Designing a minibinder against an AtpZ/AtpI family protein

How does a binder grip a surface that offers so few charges? The site on this target, an AtpZ/AtpI family protein from Sphingobacteriaceae, consists mostly of helices lined with greasy side chains and glycines. An 80-residue minibinder must fit that shape while finding partners for any polar groups it buries. All structures and binding effects described here come from computation, not measurement.

Target sequence: MKPKRDRSDFQKEGKAYVYYTGLGFQMIATIGVFAFIGYKIDMAKKGDVGIYTGLFSLVGVCVSLYSTIRSVLNKK

Starting binder, the first working design: SKEELLAIAEVIAHIAERVARGLQRELIEEIEELERRAPDDPEARRRIAELRIVLPPQNAAIEFALELFFFSVRRAINND

Modelled complex:
């Protein structure tokens, strides 16, 4: 005899948790990619962190928010 | 001149934050609609909980990006 509800609920909760945790990681990765692009531009121009790193970071957070919100609102 | 650059940076940061918060509003409105439409539906309640999980990481990401932006601005100004 096995506990009926625990196995099924655990599987569903595990998948949902991984999905939403993965969205958080995706946001950080998106921001990081944009910031890195800005960093490379700054290194080519000044050899140090400058304004492009910051500007691309702002764009990155907006892109990551849009992508994440569209992903979760379209999830069925 | 440095004061002018900082003022421009504050305007840019304010605009970016308003855009980010505007994007979040779509998610918050969906949560509120589900709460209004089906308060006793277990499926709707589960969906609300799932959507609420994303808000704290988003808030942290917005704040982090704003802090990094101002760090970059100050770095650019002081290196001149």
């Amino acid at each position: 005899m096995k506990p009926k509800r625990d196995r099924s609920d655990f599987q569903k909760e595990g998948k949902a948790y991984v999905y939403y945790t993965g969205l958080g990681f995706q946001m950080i990765a998106t921001i990081g990619v944009f910031a890195f692009i800005g960093y490379k531009i700054d290194m080519a121009k000044k050899g140090d962190v400058g304004i492009y790193t910051g500007l691309f970071s702002l764009v990155g957070v907006c892109v990551s928010l849009y992508s994440t919100i569209r992903s979760v609102l379209n999830k069925k | 001149s440095k004061e002018e650059l900082l003022a421009i940076a504050e305007v840019i940061a304010h605009i970016a934050e308003r855009v980010a918060r505007g994007l979040q509003r779509e998610l918050i409105e969906e949560i509120e609609e589900l709460e209004r439409r089906a308060p006793d539906d277990p499926e709707a309640r589960r969906r609300i909980a799932e959507l609420r999980i994303v808000l704290p990481p988003q808030n942290a990401a917005i704040e982090f990006a704003l802090e990094l932006f101002f760090f970059s601005v100050r770095r650019a100004i002081n290196n001149d």

Edits always refer to the binder, and each design is made from, and compared with, the working design.

Q: Is any binding penalty predicted from P57Q?

A: None; a bonus is predicted. Pro57, in the binder's second helix, has no lasting target contact. Gln57 hydrogen-bonds to the target backbone at Tyr20, Thr21 and Gly24, and rests against Gly24. Glycine leaves backbone accessible, which probably suits an amide side chain, and removing proline may also steady the helix. P57Q enters the working design.

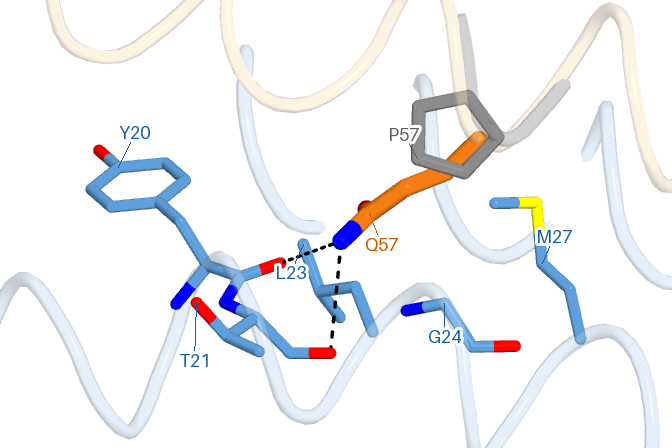
P57Q near target Tyr20, Thr21 and Gly24, with the old side chain gray, the new one orange and target residues blue. Here and below, any dashes link polar atoms that lie close in one sampled model; some don't hold up in repeat predictions, and the text doesn't count them.

Q: Which label fits L68I+F69H: beneficial, detrimental or neutral?

A: Beneficial, by prediction. Further along the second helix, Ile68 keeps leucine's contact with target Ser57 and adds Ala35, while His69 lies against target Gly54 and Leu58, as phenylalanine did. Elsewhere, binder Ile12 meets target Leu55 and binder Ala61 meets target Met27. The helices may seat more closely, though neither edit can be credited alone. Both are carried forward.

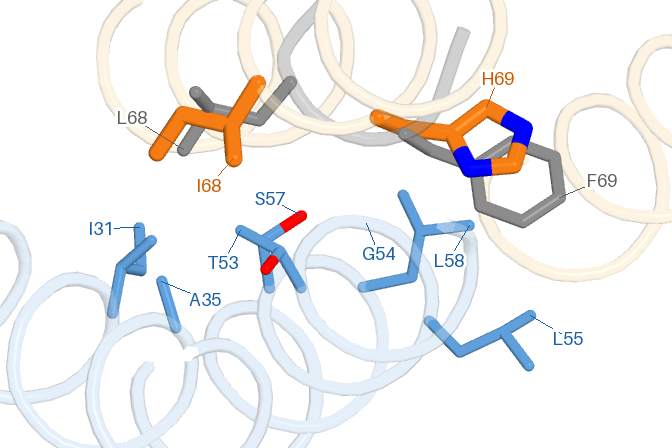
L68I+F69H among target Ala35, Gly54, Ser57 and Leu58.

Q: How does S72A affect the modelled affinity?

A: Not discernibly. Binder Ser72 hydrogen-bonds to the target backbone at Gly50 and Gly54, whereas alanine keeps only the packing against target Thr53. Perhaps alanine's preference for helices offsets the lost bonds. Serine stays.

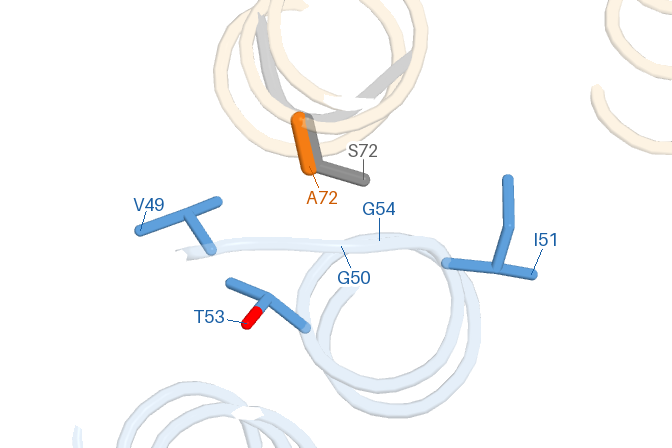
S72A beside target Gly50, Thr53 and Gly54.

Q: Would you expect a gain or a loss from A7S+A76S?

A: Seemingly neither; the prediction is a wash. Binder position 7 stays clear of the target. At 76, alanine's packing on target Gly50 gives way to a serine hydrogen bond with the backbone of target Ile51, possibly an even trade. Neither edit is kept.

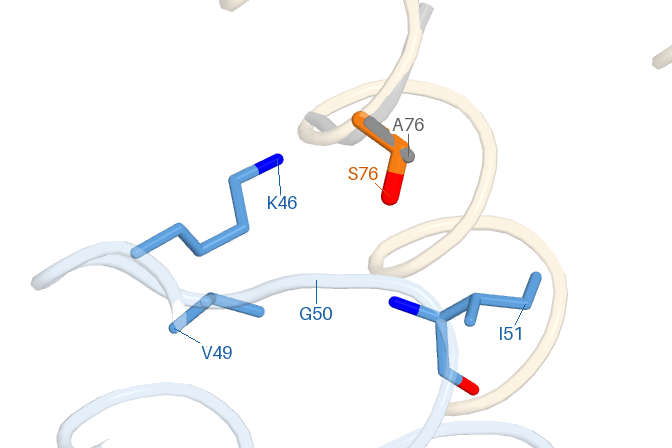
A76S near target Gly50 and Ile51.

Q: Does I53L carry a predicted binding penalty?

A: No, and no bonus either. Both isomers sit against target Tyr17 and Tyr20, whose rings seem content with either hydrocarbon shape. Binder Gln57 loses its bond to target Thr21 at no evident cost. Ile53 remains.

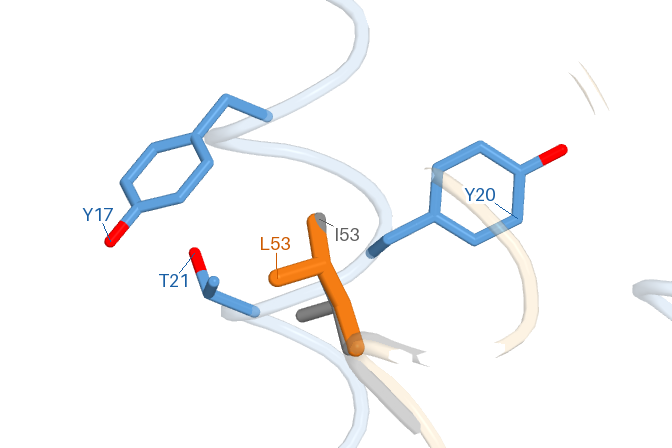
I53L against target Tyr17 and Tyr20.

Q: Is A13W+R47W beneficial, detrimental or neutral?

A: Detrimental, in the model. Trp13 leans on target Leu58, which alanine only grazed. Binder Arg47 had hydrogen-bonded to target Tyr20 and the backbone of Val72, while Trp47 merely rests on target Lys76. Binder Ala65 and His69 also lose some packing. Losing arginine's long polar reach is a plausible cause, but this pair cannot establish it. Both edits are dropped.

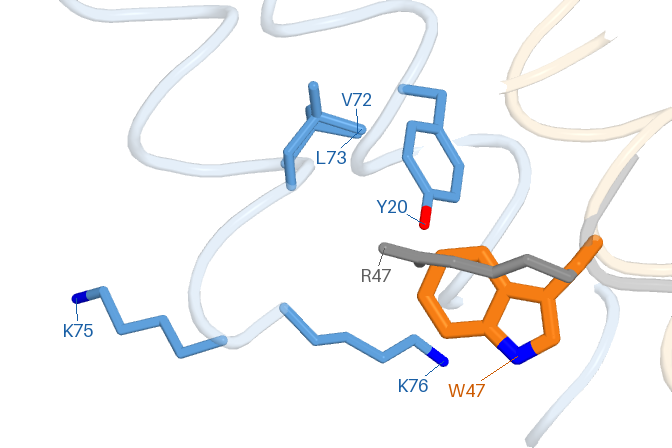
R47W near target Tyr20, Val72 and Lys76.

Q: What does E26P do to the computed affinity?

A: Nothing noticeable. Glu26, in the binder's first helix, only brushes target Ile69 and Leu73, and proline still brushes Leu73. Proline often disturbs helices, and the contacts do not explain why it is tolerated here. Glu26 is retained.

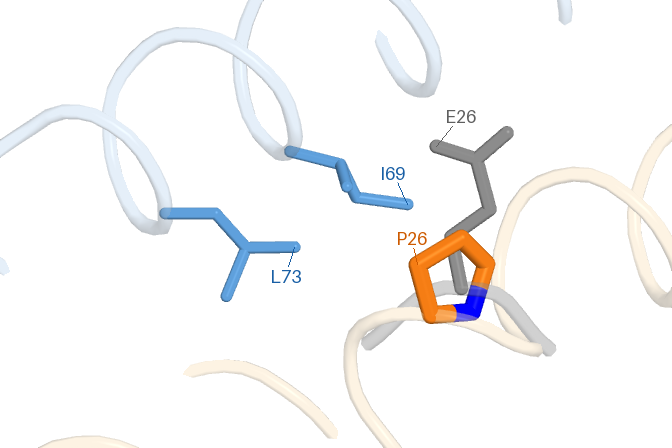
E26P near target Ile69 and Leu73.

Q: In your view, is I68F+N79R a gain or a loss?

A: A large predicted loss. Phe68 still touches target Ser57 but exchanges Ala35 for Thr53. Arg79 turns asparagine's hydrogen bond with target Asp48 into a salt bridge. Farther off, binder Leu23 leaves target Leu65 and binder Gln57 leaves target Thr21. Added bulk from either edit may shift the helices, and the salt bridge does not rescue the pair. The working design stands.

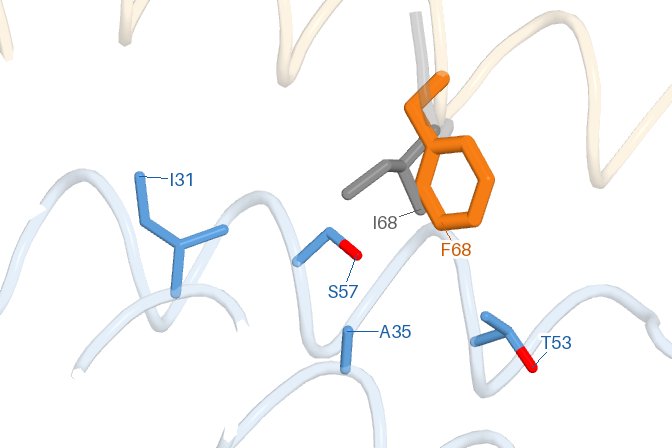
I68F among target Ala35, Thr53 and Ser57.

Q: Any predicted penalty from A13G?

A: None, nor any benefit. Binder Ala13 just skims target Leu58, and glycine gives up that touch, so the methyl group apparently contributes little. Alanine stays.

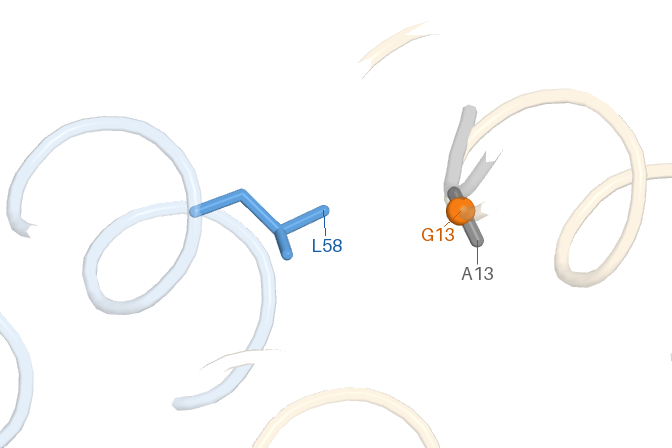
A13G near target Leu58.

Q: Would you label A16Y beneficial, detrimental or neutral?

A: Detrimental, as computed. Ala16, in the binder's first helix, fits against target Leu58, and tyrosine spreads onto Val61 and Cys62 as well. Although binder Ala65 and Ile68 gain contacts, binder Val19, Gln57 and Ala61 lose their packing on target Cys62, Thr21 and Met27, respectively. The ring probably acts as a wedge where a methyl group sufficed. It is not adopted.

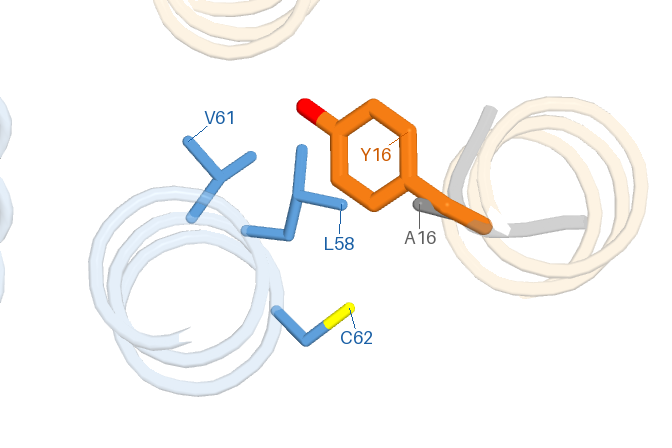
A16Y against target Leu58, Val61 and Cys62.

Q: How does affinity respond to E30D+E50P?

A: The predicted affinity falls sharply. Binder Asp30 keeps glutamate's contact with target Leu73. Pro50 still touches target Tyr20 but cannot hydrogen-bond to it as Glu50 did, and nearby binder Arg47 loses its bonds to target Tyr20 and Val72. Proline may unravel this polar cluster, though its effect is not isolated. Neither edit survives.

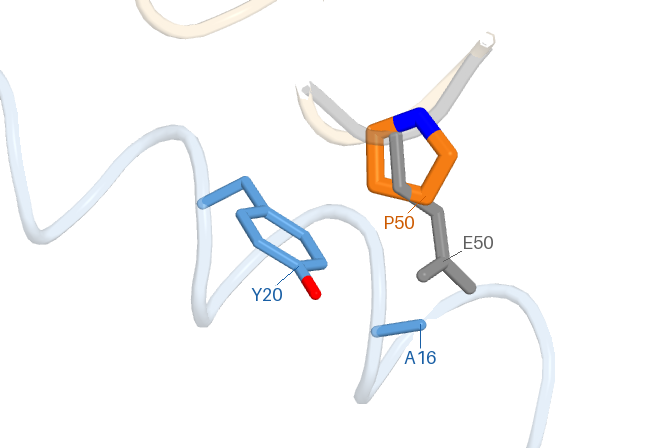
E50P beside target Ala16 and Tyr20.

Q: Is Q58E+F64S likely to be a gain or a loss?

A: Apparently neither, in the model. Glu58 keeps glutamine's contacts with target Met27 and Leu65 and adds Ile69. Ser64 surrenders most of phenylalanine's packing on target Ile28 and Ile31. A new charge beside greasy residues and a lost ring both sound costly, so the contacts leave this tie unexplained. Both edits are set aside.

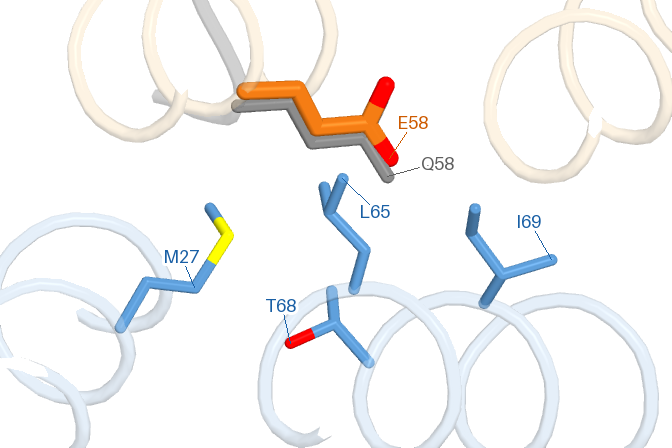
Q58E near target Met27, Leu65 and Ile69.

Q: Does R47N bring a predicted penalty?

A: Yes, it does. Binder Arg47 bonds to target Tyr20 and the Val72 backbone, whereas asparagine holds no lasting target contact. Together with the earlier tryptophan design, this suggests that the position needs both length and hydrogen-bond donors. Arginine stays.

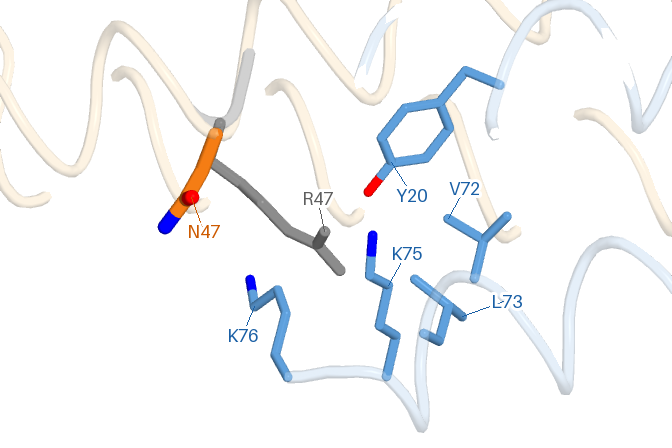
R47N near target Tyr20 and Val72.

Q: Which describes V54T: beneficial, detrimental or neutral?

A: Neutral, by prediction. Threonine has nearly valine's shape and rests on the same target Tyr20. Some surrounding contacts shift, including the loss of binder Gln57's bond to target Gly24, but a hydroxyl seems acceptable at this size. Val54 remains.

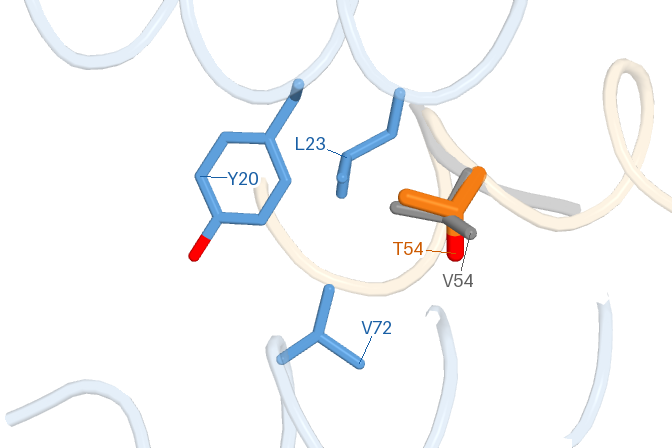
V54T beside target Tyr20.

Q: What effect does Q24Y+V54F have on affinity?

A: The modelled affinity drops steeply. Binder position 24 hardly reaches target Ile69 with either side chain. Phe54 extends beyond target Tyr20 to Leu23, Thr68, Ile69 and Val72. Meanwhile, binder Leu23 and Leu51 lose target Cys62 and Val72, and binder Gln57 loses its bond to the target's Tyr20 backbone. Crowding at 54 is a reasonable suspect, though Q24Y may contribute. Both are discarded.

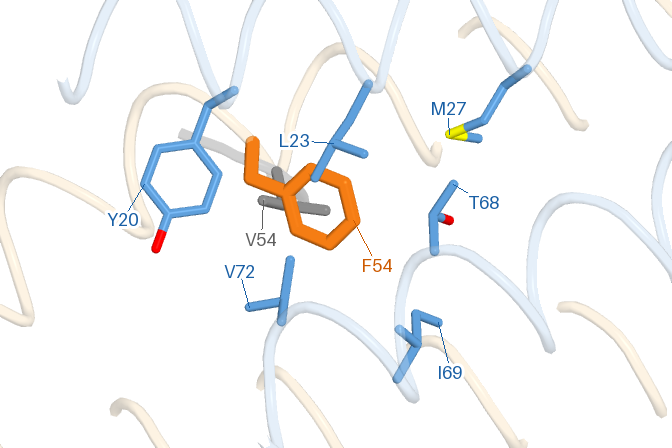
V54F among target Tyr20, Leu23, Thr68, Ile69 and Val72.

Q: Would you call Q58T+D80Q a gain or a loss?

A: Seemingly a gain, as computed. Thr58 meets target Met27 and Leu65, just as glutamine did, and the binder's terminal position 80 has no lasting target contact either way. Compact threonine may suit the greasy patch, or removing a negative charge may help, but the contacts do not explain the gain. Both edits join the working design.

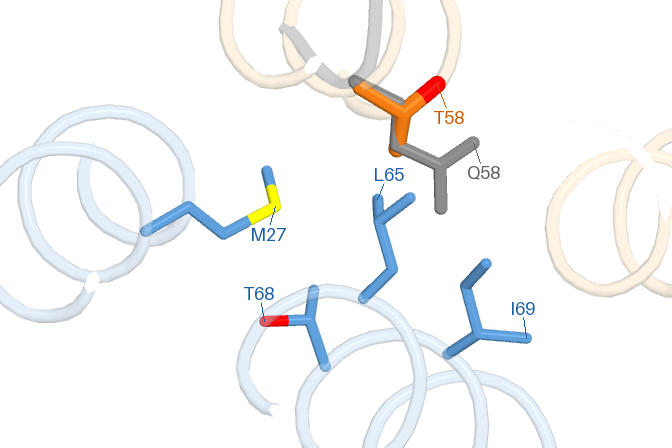
Q58T near target Met27 and Leu65.

The best design overall combines P57Q+L68I+F69H+Q58T+D80Q. It is predicted to bind far better than the starting binder, and its modelled interface is a confident one.

Final sequence: SKEELLAIAEVIAHIAERVARGLQRELIEEIEELERRAPDDPEARRRIAELRIVLPQTNAAIEFALEIHFFSVRRAINNQ

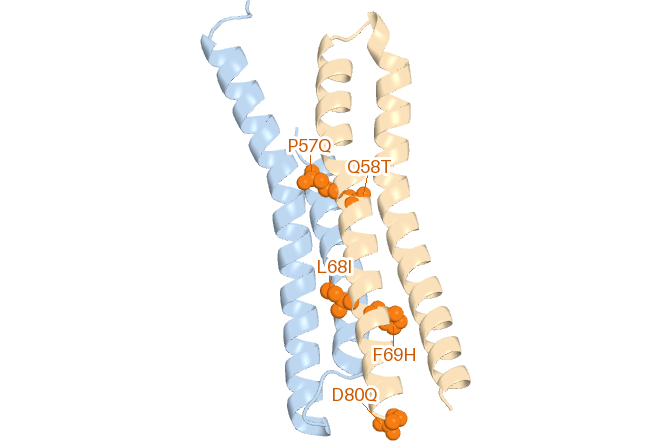
The whole final complex, with the target pale blue, the binder pale orange and side chains that differ from the start as orange spheres.

What, then, does this target want? The predictions favor a binder whose second helix carries most of the interface and supplies polar groups that reach the target's backbone. Gln57 does this at target Tyr20 and Gly24. Long Arg47 bonds to the backbone at target Val72 and also joins binder Glu50 in bonding to target Tyr20.

For packing, the predictions favor modest side chains on the binder: alanine at 16 against target Leu58, isoleucine or leucine at 53, and valine or threonine at 54 against target Tyr20. Ile68 with His69, and Thr58 with Gln80, are favored as pairs. Binder positions 13, 26 and 72 tolerated the small side chains or proline tried there.

The predictions argue against replacing binder Arg47, placing tyrosine at 16 or keeping proline at 57. Proline at 50 and phenylalanine at 54 or 68 also deserve caution, although each was tried only alongside another edit. A larger side chain can touch more of this target and still be predicted to bind worse.